# Designing a minibinder against an Actinomadura RelE/ParE family toxin

The target was a type II toxin-antitoxin system RelE/ParE family toxin from Actinomadura.

Target sequence: MPRSVRWLAAAWDQLQELPTEMFKDAQRVAGGLMADPCPQDAEPDPEIPDTFIIRTKLIVLFYRLSADEIDIAGVWPDS

Starting binder sequence: MSKEEEIETLKKAIKKLEEVAGGDFDEIIEAIEEVIEELSEEIAEDLFFIAKQLLHTPADTEEDKEQKKEFFEQAIVLLKKVLEDLEEQ

The predicted pose of the binder on its target:
């Protein structure tokens, strides 16, 4: 069963400030996590359990994974 | 589709979504689906990723309902960003 997505408040604020192509990329990544919560390009955070980092060509996205939810904790441009 | 036609399509889509903002979630989903059919394939795909998140969010609690409203708002934000970019060209 696909997990639901929740954007934590800080990530929601960050998302709204992104330029259009980064905003689109963030939504594509978040939507994809519902079916594939651990994609090949997700790197586990070495310090925080169940937390992962996805780096695309455009963005960095931080999320937490639980049994029922994907919590987007942060998103910003990839420098 | 010409740039001017795409701008008008986006303005109409935004208006349709804003008109249902106070409605129930069935009305909101129906409006998003209608708008997806009218938009270019590229914009429709981007909107679809937001619609998926909205659909898979439960509607059991007030917090759930608020999350669904936030996804609906993000759909409107997407279209406004695309419109702003087109108008700057």
């Amino acid at each position: 069963m696909p997990r639901s997505v929740r954007w934590l408040a800080a990530a929601w604020d960050q998302l709204q400030e992104l330029p259009t192509e980064m905003f689109k990329d963030a939504q594509r990544v978040a939507g994809g996590l519902m079916a594939d919560p651990c994609p090949q390009d997700a790197e586990p955070d070495p310090e925080i359990p169940d937390t992962f980092i996805i780096r695309t060509k455009l963005i960095v996205l931080f999320y937490r994974l639980s049994a029922d939810e994907i919590d987007i904790a942060g998103v910003w441009p990839d420098s | 589709m010409s740039k001017e036609e795409e701008i008008e399509t986006l303005k109409k889509a935004i208006k349709k979504l804003e008109e249902v903002a106070g409605g129930d979630f069935d009305e909101i989903i129906e409006a998003i689906e209608e708008v997806i059919e009218e938009l270019s394939e590229e914009i429709a795909e981007d909107l679809f990723f937001i619609a998926k998140q909205l659909l898979h969010t439960p509607a059991d609690t007030e917090e759930d309902k608020e999350q669904k409203k936030e996804f609906f708002e993000q759909a409107i934000v997407l279209l406004k960003k695309v419109l702003e970019d087109l108008e700057e060209q």

All structures and outcomes below were inferred from computational predictions, and none was measured.

## Around target Lys24 and Arg28

The first variant combined D46W/K52T/L78E and greatly underperformed the starting design in silico. Binder Asp46, in helix 3, had formed a salt bridge with target Lys24, and binder Leu78, in helix 4, had rested against target Phe23 and Lys24. Binder Lys52 had only grazed the target. The variant could not be placed reliably. Removing an ion pair and putting a charge beside an aromatic ring were both plausible causes, and the starting design was kept.

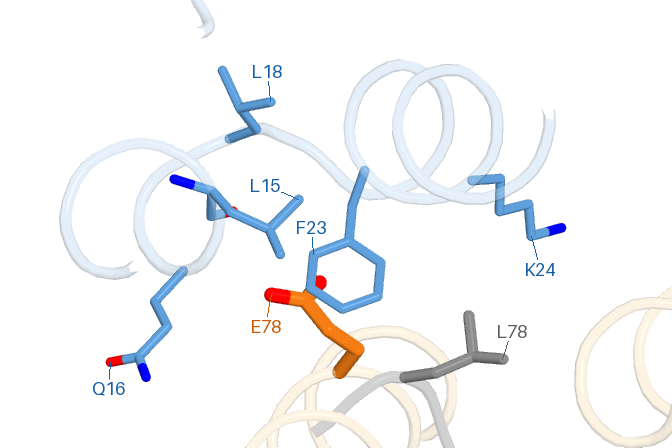
L78E laid onto the starting pose near target Phe23 and Lys24, with the old side chain gray, the new one orange and target residues blue. These views use one predicted model apiece and draw its polar contacts as dashes; the text follows the consensus of the predictions, so the two can differ.

F49D, in helix 3, gave a better predicted binder and became the current lead. Aspartate lay against target Gln27 and Arg28, as phenylalanine had, while binder Lys52 gained contact with target Gly31. A small acidic side chain probably suited this polar, positively charged patch better than a hydrophobic ring, although no salt bridge appeared.

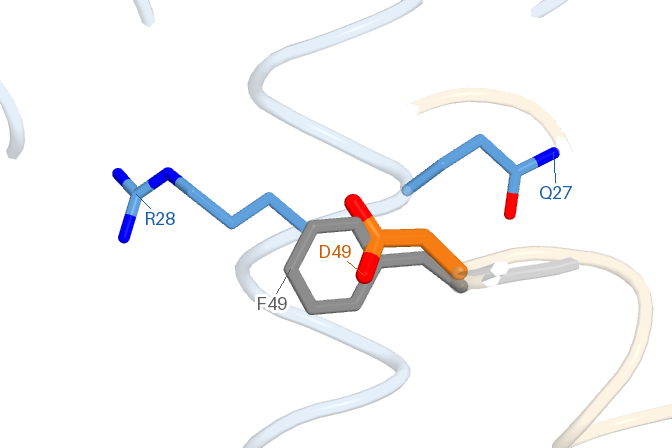
F49D beside target Gln27 and Arg28.

## Helix 4 near target Thr20

The predicted effect of E70Y/K81V/V82N was strongly negative. Binder Lys81 had hydrogen-bonded to the backbone of target Gln16 and Leu18 while lying across Thr20 and Phe23. Valine, short and without a side-chain donor, kept only the Thr20 contact. Binder Tyr70 still met target Trp12, and Asn82 gained a hydrogen bond to target Lys24, but these and other new bonds apparently could not compensate.

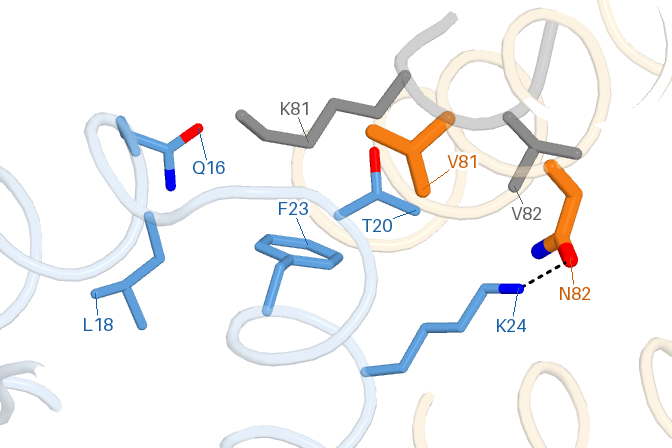
K81V/V82N with target Gln16, Leu18, Thr20, Phe23 and Lys24.

D85G, further along helix 4, was expected to reduce affinity and was set aside. Binder Asp85 had hydrogen-bonded to target Thr20, whereas glycine made no persistent contact. The lost bond was the simplest explanation, though glycine also tends to destabilize helices.

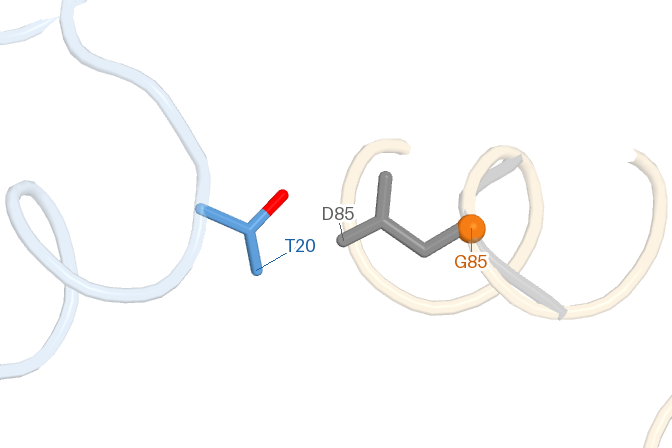
D85G opposite target Thr20.

## Target Trp12, the nearby strand and Met34

H56K/F71L/Q74M produced a much poorer predicted binder than the current lead. The ring of binder Phe71 had nestled against target Val5, Trp7 and Trp12, but leucine merely brushed Gln27. In helix 3, binder His56 had contacted target Pro2 and Met34, while lysine scarcely reached Met34. Although binder Met74 spread across target Trp7, Trp12, Phe23 and Gln27, the pose shifted and binder Asp49 and Lys52 lost their contacts. The two rings may have helped to seat the helices.

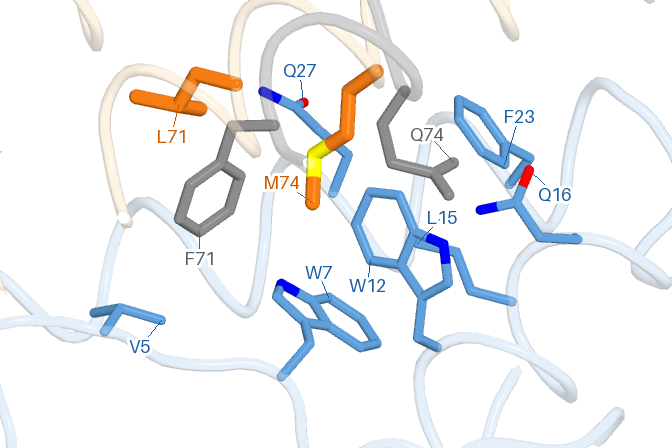
F71L/Q74M among target Val5, Trp7, Trp12, Phe23 and Gln27.

With D46K/Q67M/E70A, the design underperformed by a wide margin in silico. No dependable arrangement of the complex emerged. In the current lead, binder Gln67 and Glu70 in helix 4 touched target Arg6 and Trp12, respectively, and Asp46 paired with target Lys24. Lysine at position 46 could have turned attraction into repulsion, but its effect could not be separated from the others.

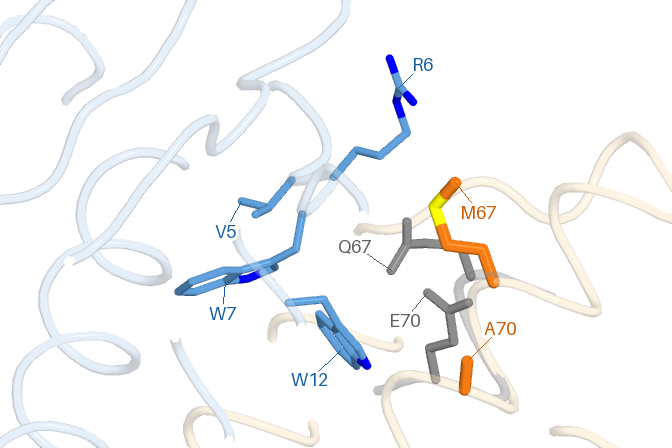
Q67M/E70A superimposed on the current lead's pose, with target Val5, Arg6, Trp7 and Trp12.

The variant A51L/H56Y/A75I outperformed the current lead in silico, and all three substitutions were carried forward alongside F49D. Binder Tyr56 met the same target residues as histidine, Pro2 and Met34, and its larger ring may have covered them more fully. Binder positions 51 and 75 had no lasting target contact before or after, so any benefit there may have come from packing within the binder. No substitution could be credited alone.

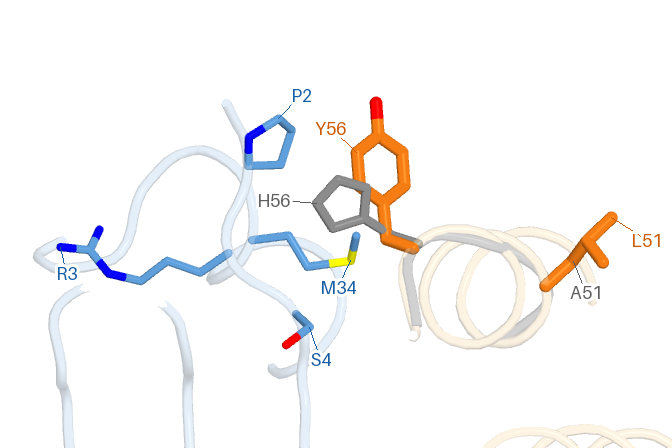
A51L/H56Y, shown with target Pro2, Arg3, Ser4 and Met34.

K52I left predicted binding essentially unchanged and was not retained. This helix 3 side chain exchanged contact with target Gly31 for contact with Met34, suggesting that extra hydrophobicity here offered no net advantage.

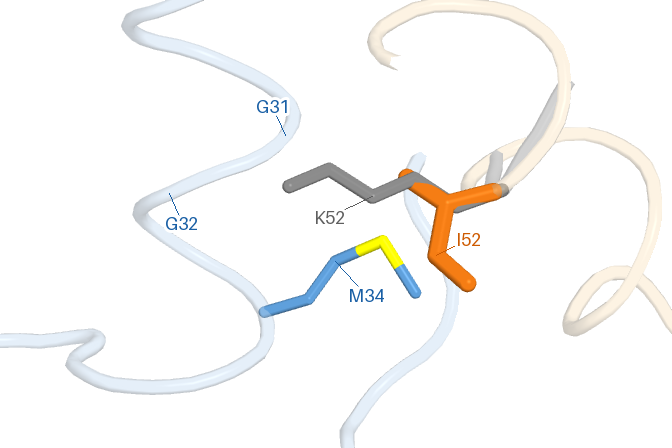
K52I near target Gly31, Gly32 and Met34.

## From target Gln16 to Gln27

K81T was expected to reduce affinity sharply. Threonine still touched target Thr20 but lost Phe23 and the backbone hydrogen bonds to Gln16 and Leu18. Binder Val77 also parted from target Phe23, and binder Gln53 from target Ala30 and Gly31. This single substitution showed that Lys81 mattered, probably because its long chain provided packing while delivering an amino group to the target backbone.

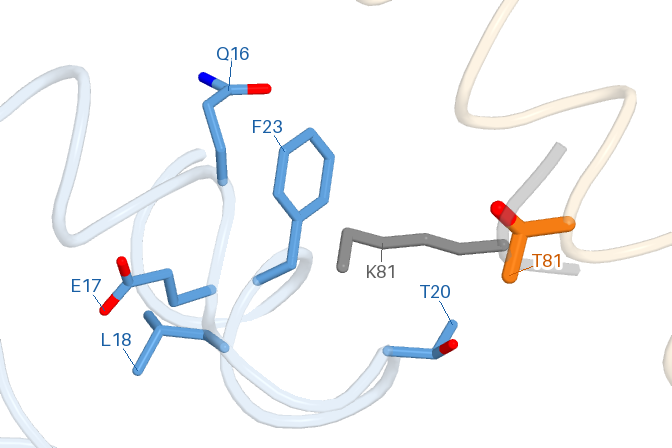
K81T with target Gln16, Leu18, Thr20 and Phe23.

For D49Q/P58W/K81R, the predicted effect was large and negative. Binder Arg81 preserved the contacts of lysine, and Trp58, in a loop, added a hydrogen bond to target Ser4. However, binder Gln49 kept target Arg28 without Gln27, and binder Gln53 lost target Ala30 and Gly31. Poorer seating of helix 3 was possible, but the contacts did not identify the substitution responsible.

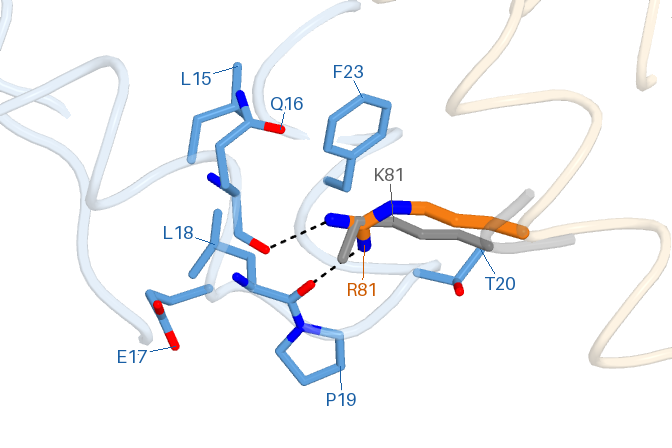
K81R alongside target Gln16, Leu18, Thr20 and Phe23.

I50H, in helix 3, made a far poorer predicted binder. Isoleucine had lain against target Phe23 and Gln27. Histidine hydrogen-bonded to Gln27 but gave up Phe23, and binder Gln53 lost target Val5 and Ala30. The new polar bond apparently did not repay the disturbed packing.

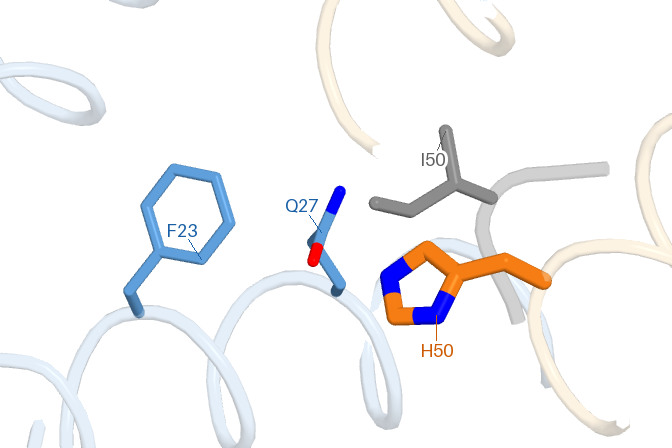
I50H next to target Phe23 and Gln27.

## Along the binding faces of helices 3 and 4

E70D/F71G/L78A underperformed severely in silico, leaving the binder's placement uncertain. All three substitutions shortened helix 4 side chains. Binder Glu70 had hydrogen-bonded to target Trp12, Phe71 had covered target Val5, Trp7 and Trp12, and Leu78 had met target Phe23 and Lys24. Too little surface probably remained to engage the target's aromatic rings.

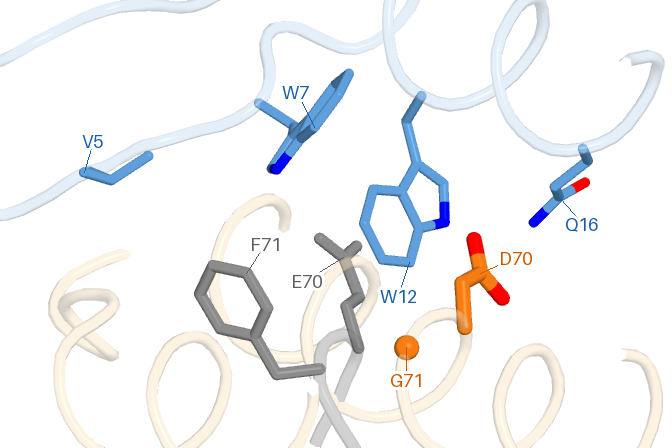
E70D/F71G with target Val5, Trp7, Trp12 and Gln16.

The predicted effect of E63D was neutral, so the current lead stood. Binder Glu63, in helix 4, had only skimmed target Arg6, and the shorter aspartate made no consistent contact, as befitted a peripheral position.

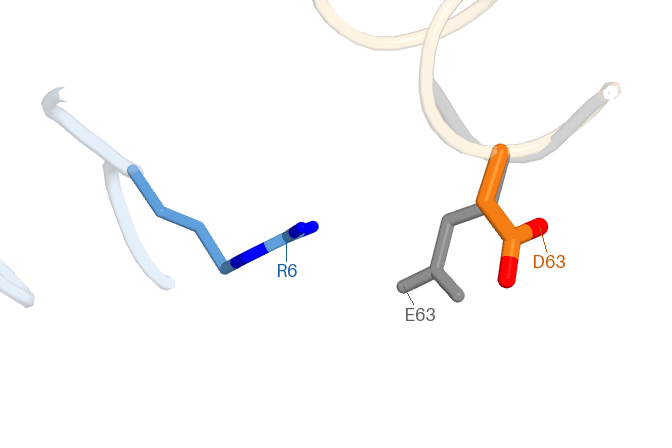
E63D near target Arg6.

K52Q/V77I/L78V yielded a poorer predicted binder. Binder Ile77 kept target Phe23 and added Gln16, but Val78 no longer reached target Lys24, and Gln52 traded target Gly31 for a glancing contact with Met34. The lost contacts may have contributed, as may valine's lower helix propensity compared with leucine.

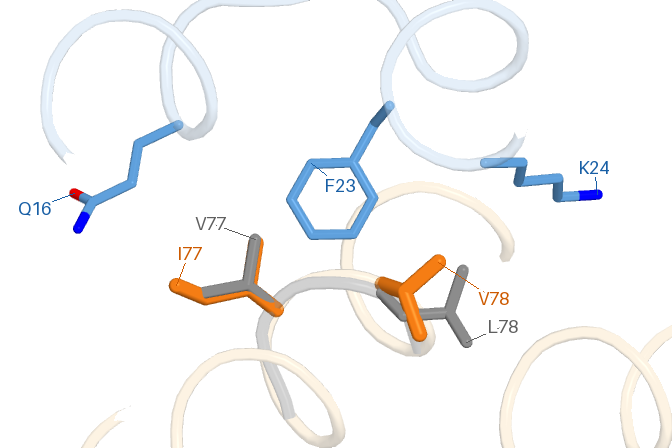
V77I/L78V facing target Gln16, Phe23 and Lys24.

D49E/Y56F/D85Q was expected to reduce affinity greatly. Binder Phe56 retained target Pro2 and Met34, while Glu49 kept target Arg28 but lost Gln27. Binder Gln85 still touched target Thr20 but hydrogen-bonded to Glu21 instead, and binder Gln53 lost target Ala30, Gly31 and Met34. Together, these chemically modest substitutions seemed to disturb the fit of helix 3.

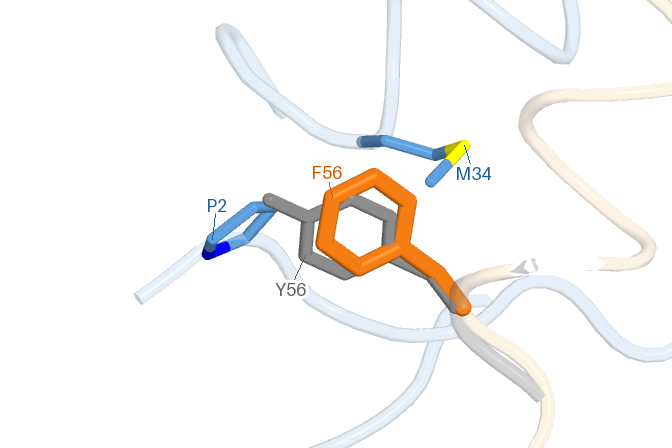
Y56F against target Pro2 and Met34.

I50M/E70R/L78F fell far short of the current lead as a predicted binder. Binder Met50 and Phe78 kept their predecessors' partners, and Arg70 stayed against target Trp12 while moving its hydrogen bond to the backbone of target Trp7. Helix 4 gained contacts elsewhere, but binder Asp49 and Lys52 lost theirs. The altered side chains may have favored one helix at the other's expense.

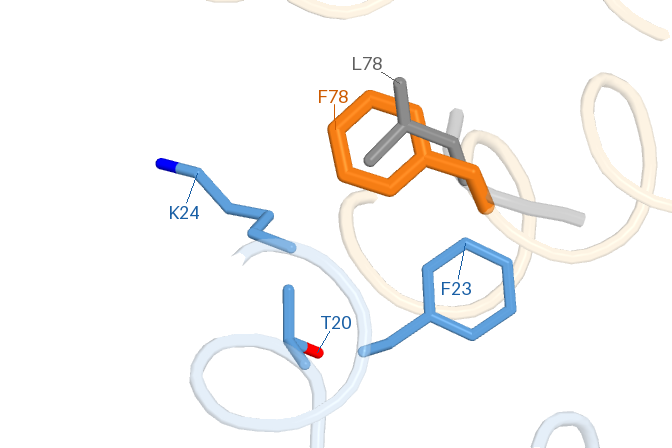
L78F with target Thr20, Phe23 and Lys24.

## The whole interface

The best design carried F49D/A51L/H56Y/A75I. It far outperformed the starting design in silico, and its interface was predicted with confidence.

Final binder sequence: MSKEEEIETLKKAIKKLEEVAGGDFDEIIEAIEEVIEELSEEIAEDLFDILKQLLYTPADTEEDKEQKKEFFEQIIVLLKKVLEDLEEQ

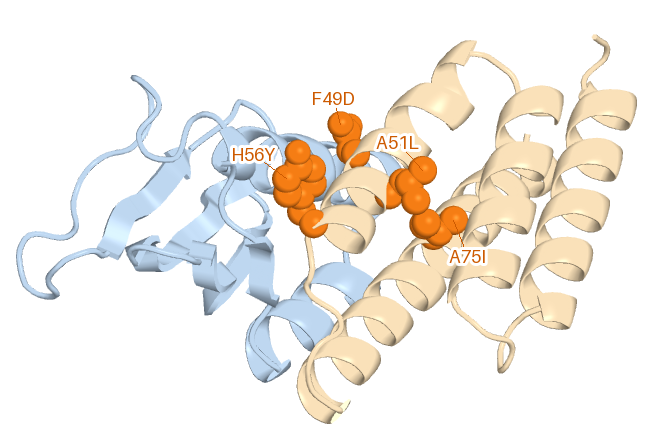
The final complex, with the target pale blue, the binder pale orange and the side chains of F49D/A51L/H56Y/A75I as orange spheres.

On binder helix 3, the predictions favored an acidic Asp46 opposite target Lys24, a short acidic Asp49 beside target Gln27 and Arg28, aliphatic Ile50 against target Phe23, and an aromatic Tyr56 over target Pro2 and Met34. The tyrosine's gain came together with larger aliphatic residues at binder positions 51 and 75. Binder Gln53, hydrogen-bonded to target Trp7 and Gln27, was never substituted, but its packing eroded in several poorer variants.

On helix 4, they favored Glu70 and aromatic Phe71 at target Trp12, medium-sized hydrophobic Leu78 at target Phe23, the long donor Lys81 at the backbone of target Gln16 and Leu18, and the acceptor Asp85 at target Thr20. Evidence was most direct for binder positions 49, 50, 81 and 85, each changed alone, while 52 and 63 tolerated the single substitutions tried. The predictions argued against shortening Lys81, removing the Asp85 side chain or placing histidine at 50 and, less directly, against reversing the charge at 46 or shrinking 71 and 78. New hydrogen bonds did not rescue variants that lost established packing.